Designing a small binder for a muconolactone isomerase domain protein

How can a small protein hold on to an exposed helix where oily side chains are mixed with charged and polar ones? That is the problem at this site on a muconolactone isomerase domain-containing protein from the Bacteroidota/Chlorobiota group. All structures and outcomes below are predicted by a model, and none comes from an experiment.

The target sequence: MASPQLYMAELDLPVPFTQEFISLIPAQRLAIGKLMTAGAVLSISVAADRSKAWTIISAKSEEQAREIISKFPISNMIRYTLRPLFVHETVDMGLPKMSMN

The starting binder, a 93-residue minibinder: HEEEEVSSEEMLELLLEFSMEYVKDLDPDVDEELKEEIEDVVKEIWKVSGGDFLTYMQIIDIMKAAESAEDILERLEEKLEEYLEELEEEEEQ

The predicted pose of the binder on its target:
Amino acid sequence: MASPQLYMAELDLPVPFTQEFISLIPAQRLAIGKLMTAGAVLSISVAADRSKAWTIISAKSEEQAREIISKFPISNMIRYTLRPLFVHETVDMGLPKMSMN
Amino acid sequence: HEEEEVSSEEMLELLLEFSMEYVKDLDPDVDEELKEEIEDVVKEIWKVSGGDFLTYMQIIDIMKAAESAEDILERLEEKLEEYLEELEEEEEQ
Repeated sequence: MASPQLYMAELDLPVPFTQEFISLIPAQRLAIGKLMTAGAVLSISVAADRSKAWTIISAKSEEQAREIISKFPISNMIRYTLRPLFVHETVDMGLPKMSMN
Repeated sequence: HEEEEVSSEEMLELLLEFSMEYVKDLDPDVDEELKEEIEDVVKEIWKVSGGDFLTYMQIIDIMKAAESAEDILERLEEKLEEYLEELEEEEEQ
């Protein structure tokens, strides 16, 4: 029985971007990369107008998902909402799951 | 207090600071010539791309994906080549 759930986080980014916000982006990209490698973040998207980002978080609970976001370098400069996901599918046709390592 | 929009020049300055620090952290034995080459390619990408947030994120992602300073340079050169090819296609229109 898998205990992690998926959450869509919709982040409101502070446009227009200030120097303070931009200075945090390198650390933010590194943190997201580590979370992606660990499987805690499945994807990230940024709107064309830069005003929003969406990230799918794998967590045991909404509380854990909020804790993950609270550790983002940019957390004090954003607002966000979380929505649990019932279904998540990708265009890669979902890798054959029978080949679990 | 600091609510003014960051300029492209300020973004480049921040990007270069990050890049040079990251290169040294990744490859402490990097020589100065390789560091300068990396710095120059970042500046060139910034110039030809128009220097926006997308480019800022892309260069950071290239840095974090690389295994060495030489790998950083190779990847950055590939990115620059991609952009130059796009410019050539637009000029043919």

The target offers a loop, Pro16 to Thr18, followed by a helical stretch from Gln19 to Leu30, with Arg50 on another loop nearby. The binder meets it with its N-terminal loop and its first and third helices. Each mutant is made from the working design, the best binder so far, and compared with it.

What happens on changing glutamate 3 to asparagine, phenylalanine 53 to tryptophan and methionine 57 to glutamate? The mutant is far inferior by the score, and the model cannot place it reliably. In the starting binder, Glu3 grazes the target's Thr18, Phe53 rests on its Phe17, Ile22 and Ile25, and Met57 lies against its Arg29. A bulkier ring or a new charge could disturb this packing, but the mutations cannot be judged separately.

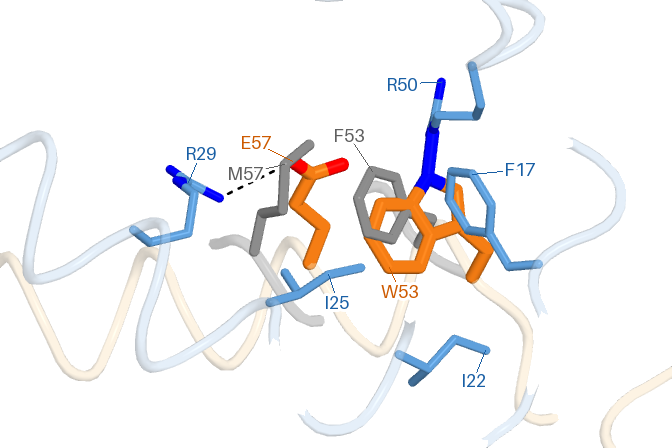
Phenylalanine 53 to tryptophan and methionine 57 to glutamate near target Phe17, Ile22, Ile25 and Arg29, with old side chains gray, new ones orange and target residues blue. Here and below, any dashes link polar atoms that lie close in one sampled model; a bond that most other predictions lack is treated as absent in the text.

What about phenylalanine 53 to valine alone? By the score, this is far inferior. Valine still touches the target's Phe17 but no longer reaches Ile22 or Ile25. The binder's Val6 also loses its packing and backbone hydrogen bond with Phe17, suggesting that the ring at 53 helps seat the neighboring binder loop.

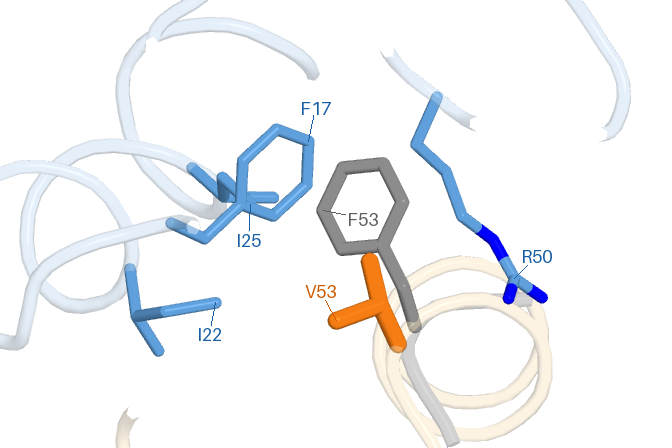
Phenylalanine 53 to valine, with target Phe17, Ile22, Ile25 and Arg50.

How does glutamate 5 to aspartate fare? It is inferior by the score. Glu5 lies against the target's Pro16, whereas aspartate, one carbon shorter, only brushes Pro16 and Phe17. The binder's Val6 stops packing on Phe17, though its Tyr22 gains contact with target Leu30. Aspartate probably offers the proline too little hydrocarbon.

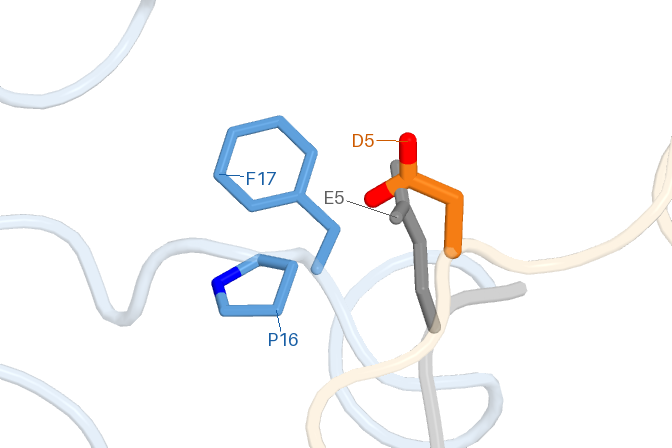
Glutamate 5 to aspartate, beside target Pro16 and Phe17.

What does phenylalanine 18 to leucine do? The score puts it far below the working design, with no dependable binding pose. Phe18, on the binder's first helix, covers the target's Pro26. Aromatic faces stack well on proline rings, and leucine, though hydrophobic, presumably cannot replace that flat surface.

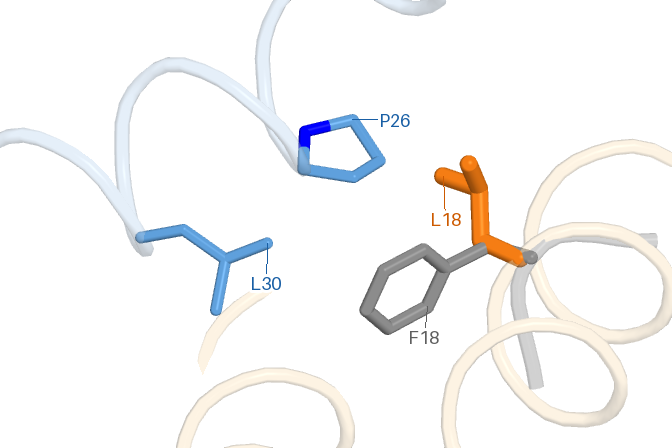
Phenylalanine 18 to leucine near target Pro26 and Leu30, with the mutant laid onto the earlier design's pose.

What comes of lysine 64 to isoleucine? This mutant is superior by the score and becomes the working design. Lys64, on the third helix, touches the target's Leu30 and hydrogen bonds to the backbone of Arg29, but it also brings a positive charge close to that arginine. Isoleucine packs against both residues. Removing the repulsion and adding nonpolar contact apparently outweigh the lost hydrogen bond.

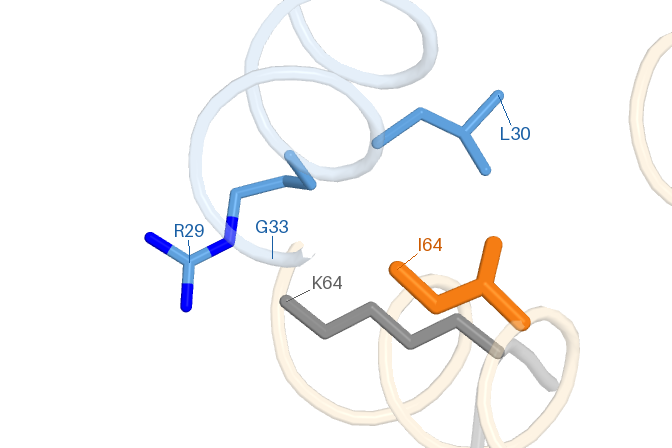
Lysine 64 to isoleucine, with target Arg29, Leu30 and Gly33.

And next door, alanine 65 to glycine? The score is essentially unchanged, and alanine stays. Neither residue makes lasting contact with the target, and glycine's usual cost to a helix does not show here.

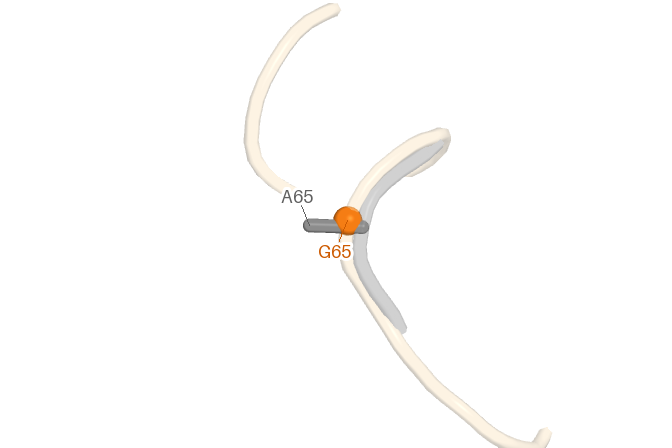
Alanine 65 to glycine, with no target residue near enough to draw.

What follows from leucine 14 to alanine, phenylalanine 53 to glutamate and isoleucine 64 to valine? The result is far inferior by the score, and the model finds no convincing complex. In the working design, Leu14 covers the target's Ile22 and Ser23, Phe53 meets its hydrophobic cluster and Arg50, and Ile64 meets its Arg29 and Leu30. Each mutation removes nonpolar surface, and glutamate adds a charge in oily surroundings, so any of them could contribute.

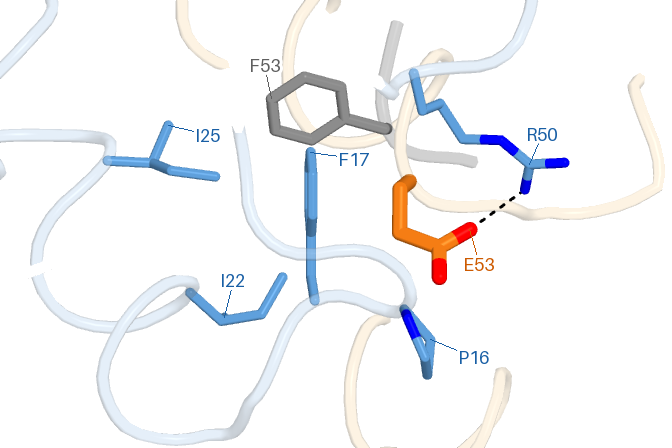
Phenylalanine 53 to glutamate, with target Phe17, Ile22, Ile25 and Arg50.

How does glutamate 5 to proline compare? It scores about level and is not adopted. Proline packs on the target's Pro16 just as glutamate does. Read alongside the aspartate mutant, this suggests that nonpolar contact matters more here than negative charge.

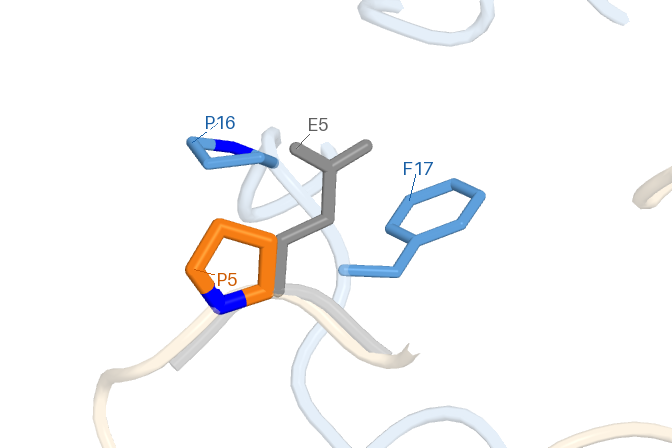
Glutamate 5 to proline, beside target Pro16 and Phe17.

What is the effect of glutamate 4 to glutamine, tyrosine 56 to tryptophan and aspartate 61 to glutamate? Together they are far inferior by the score. Position 4 shifts from skimming the target's Phe17, Thr18 and Gln19 to packing on Ile22, and Glu61 preserves the salt bridge to target Arg29. Trp56 keeps tyrosine's packing but lacks its hydrogen bond to the target's Ile22 backbone. Despite some new packing elsewhere, the binder's Val6 loses its backbone bond to Phe17 and its Phe53 leaves Ile22. This mutant alone cannot show which mutation is responsible.

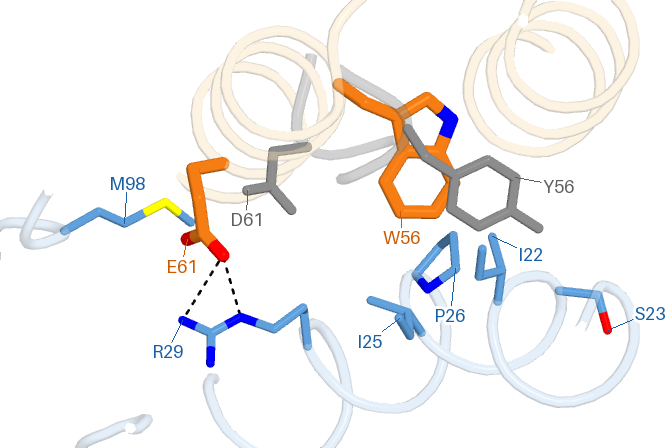
Tyrosine 56 to tryptophan and aspartate 61 to glutamate, with target Ile22, Ile25, Pro26 and Arg29.

What about glutamate 5 to proline, valine 6 to isoleucine and methionine 57 to valine? The combination is superior by the score, and all three mutations enter the working design. Pro5 stays on the target's Pro16. Ile6 keeps valine's backbone bond to target Phe17 and its packing on Phe17, Thr18, Gln19 and Ile22, now with an extra carbon. Val57 settles against target Arg29, which methionine only grazes in the previous working design, and the binder's Asp52 gains a salt bridge to target Arg50. Since proline alone makes little difference, positions 6 and 57 are plausible sources of the gain, but neither is tested alone.

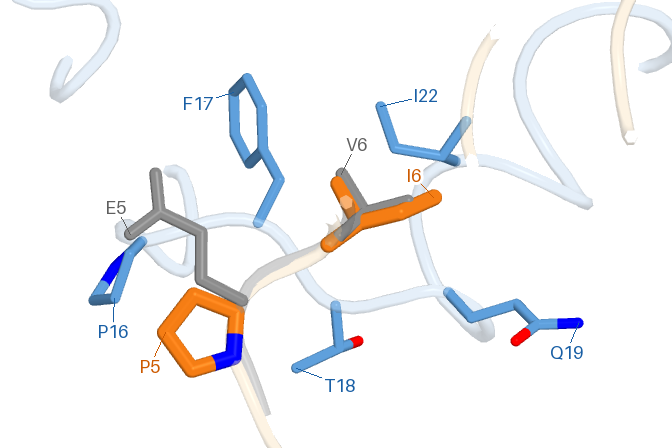
Valine 6 to isoleucine and glutamate 5 to proline, along target Pro16, Phe17, Thr18, Gln19 and Ile22.

How do histidine 1 to serine, glutamate 2 to asparagine and lysine 35 to leucine turn out? The score hardly moves, and none is kept. Positions 1 and 35 have no persistent target contact before or after. Asn2 comes into faint contact with the target's Thr18 and Gln19, while the binder's Glu3 slips off Thr18.

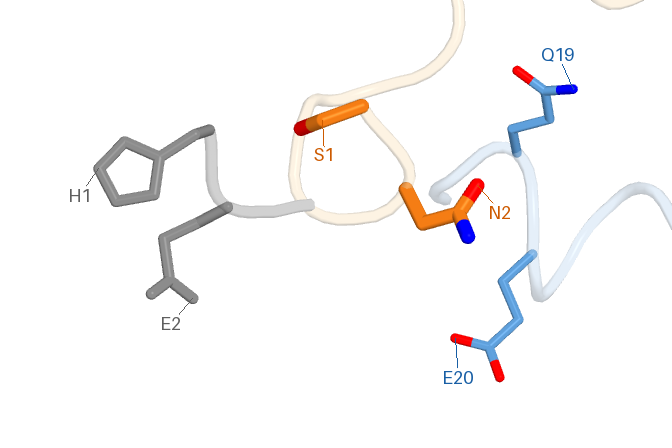
Glutamate 2 to asparagine and histidine 1 to serine near target Gln19 and Glu20, with the old binder laid onto the new pose.

And glutamate 2 to asparagine by itself? It ties, roughly, so glutamate remains. Asparagine skims the target's Thr18 and Glu20 where glutamate has no regular partner, and such glancing contact seems to count for little.

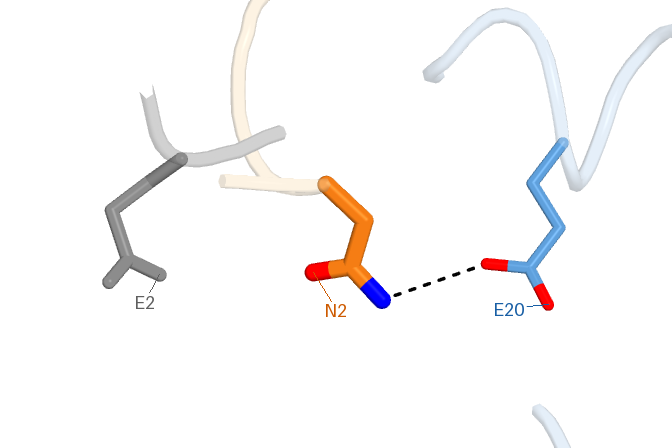
Glutamate 2 to asparagine near target Glu20, with the old binder laid onto the new pose.

What does glutamate 39 to lysine do? The mutant is comparable by the score and is set aside. This position on the second helix does not engage the target with either charge, which probably explains the indifference.

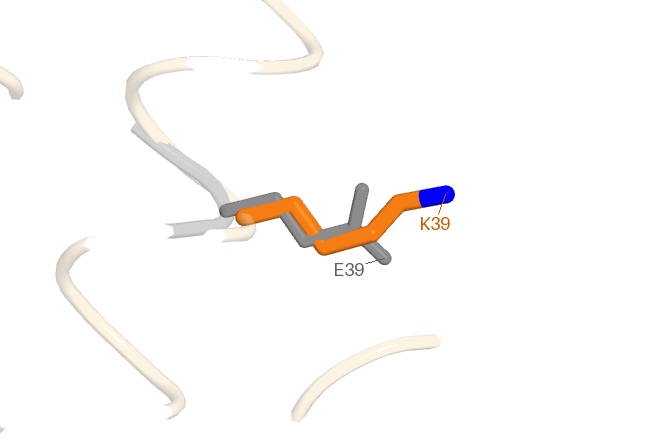
Glutamate 39 to lysine, with no target residue within drawing range.

What happens with tyrosine 56 to tryptophan alone? By the score, it is far inferior. Tryptophan still covers the target's Ile22, Ile25 and Pro26, but the hydrogen bond to the Ile22 backbone is gone. The binder's loop loosens too: Pro5 leaves target Pro16, and Ile6 loses both its bond to Phe17 and its contact with Thr18. Tyrosine's size and hydroxyl appear well matched to this spot, and this mutation could account for the earlier triple mutant that contains it.

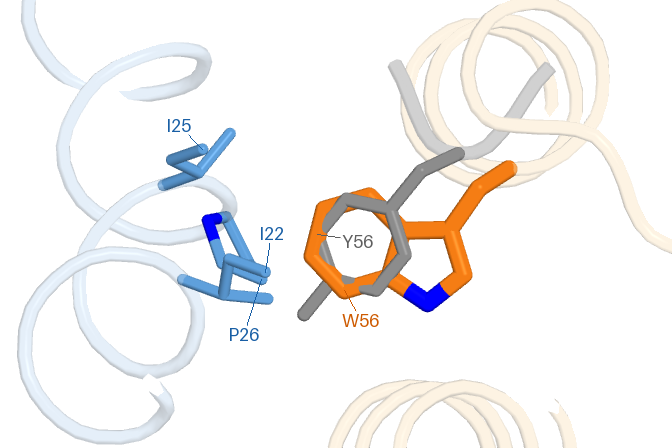
Tyrosine 56 to tryptophan, with target Ile22, Ile25 and Pro26.

How does leucine 54 to glutamine fare? It is neither superior nor inferior to any real degree, and leucine is retained. Both side chains merely brush the target's Arg50, so polarity seems unimportant at this edge.

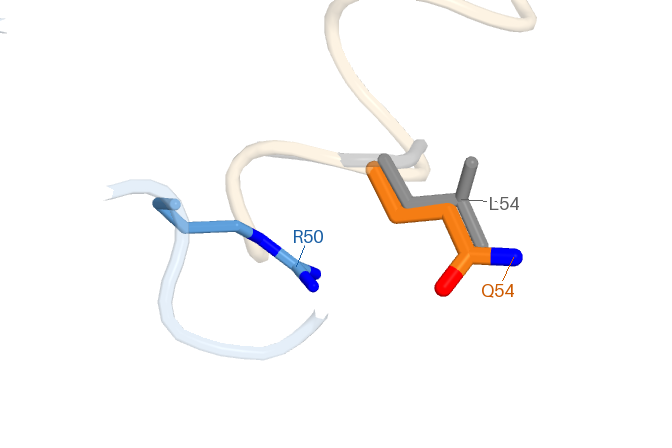
Leucine 54 to glutamine, beside target Arg50.

What comes of isoleucine 6 to alanine, valine 57 to leucine and isoleucine 64 to leucine? The score marks this mutant as inferior. Ala6 keeps the backbone bond to the target's Phe17 but gives up all of isoleucine's packing, while both leucines keep their predecessors' partners. The binder's Glu10 picks up target Gln19, and its Asp52 loses the salt bridge to Arg50. The lost packing at 6 is a likely cause, though it is not isolated.

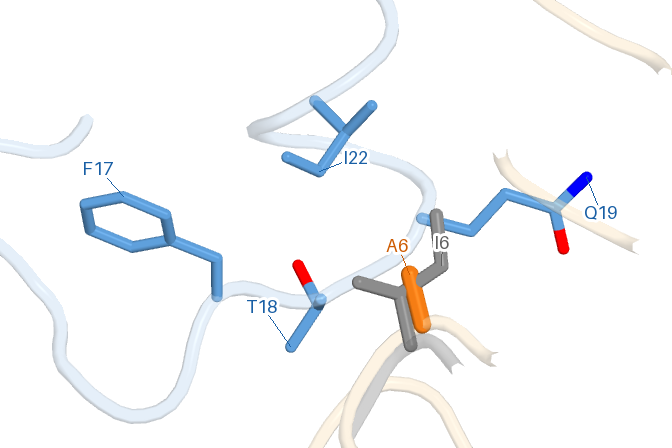
Isoleucine 6 to alanine, with target Phe17, Thr18, Gln19 and Ile22.

The best design overall therefore carries glutamate 5 to proline, valine 6 to isoleucine, methionine 57 to valine and lysine 64 to isoleucine. It is far superior to the starting binder by the score, and its interface is predicted with confidence.

Its sequence: HEEEPISSEEMLELLLEFSMEYVKDLDPDVDEELKEEIEDVVKEIWKVSGGDFLTYVQIIDIMIAAESAEDILERLEEKLEEYLEELEEEEEQ

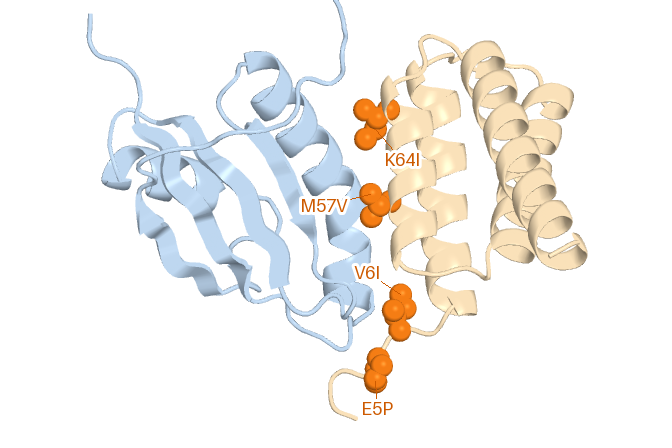
The whole final complex, with the target pale blue, the binder pale orange and side chains that differ from the start as orange spheres.

The predictions favor a binder that covers the target's hydrophobic strip with well-fitted aromatic rings: Phe53 on Phe17, Ile22 and Ile25, Phe18 on Pro26, and Tyr56 bonded to the Ile22 backbone. The binder's Met11, Leu14 and Ile60 complete this cover. In the binder's loop, the predictions favor a branched hydrophobic residue at 6, its backbone paired with target Phe17, and a residue at 5 that packs on Pro16. Around the target's Arg29 they favor aliphatic side chains at 57 and 64, and the best design has Asp61 and Asp52 paired with the target's Arg29 and Arg50. They argue against small aliphatic replacements for either phenylalanine, tryptophan at 56, aspartate at 5, and a positive charge at 64 beside the target's Arg29.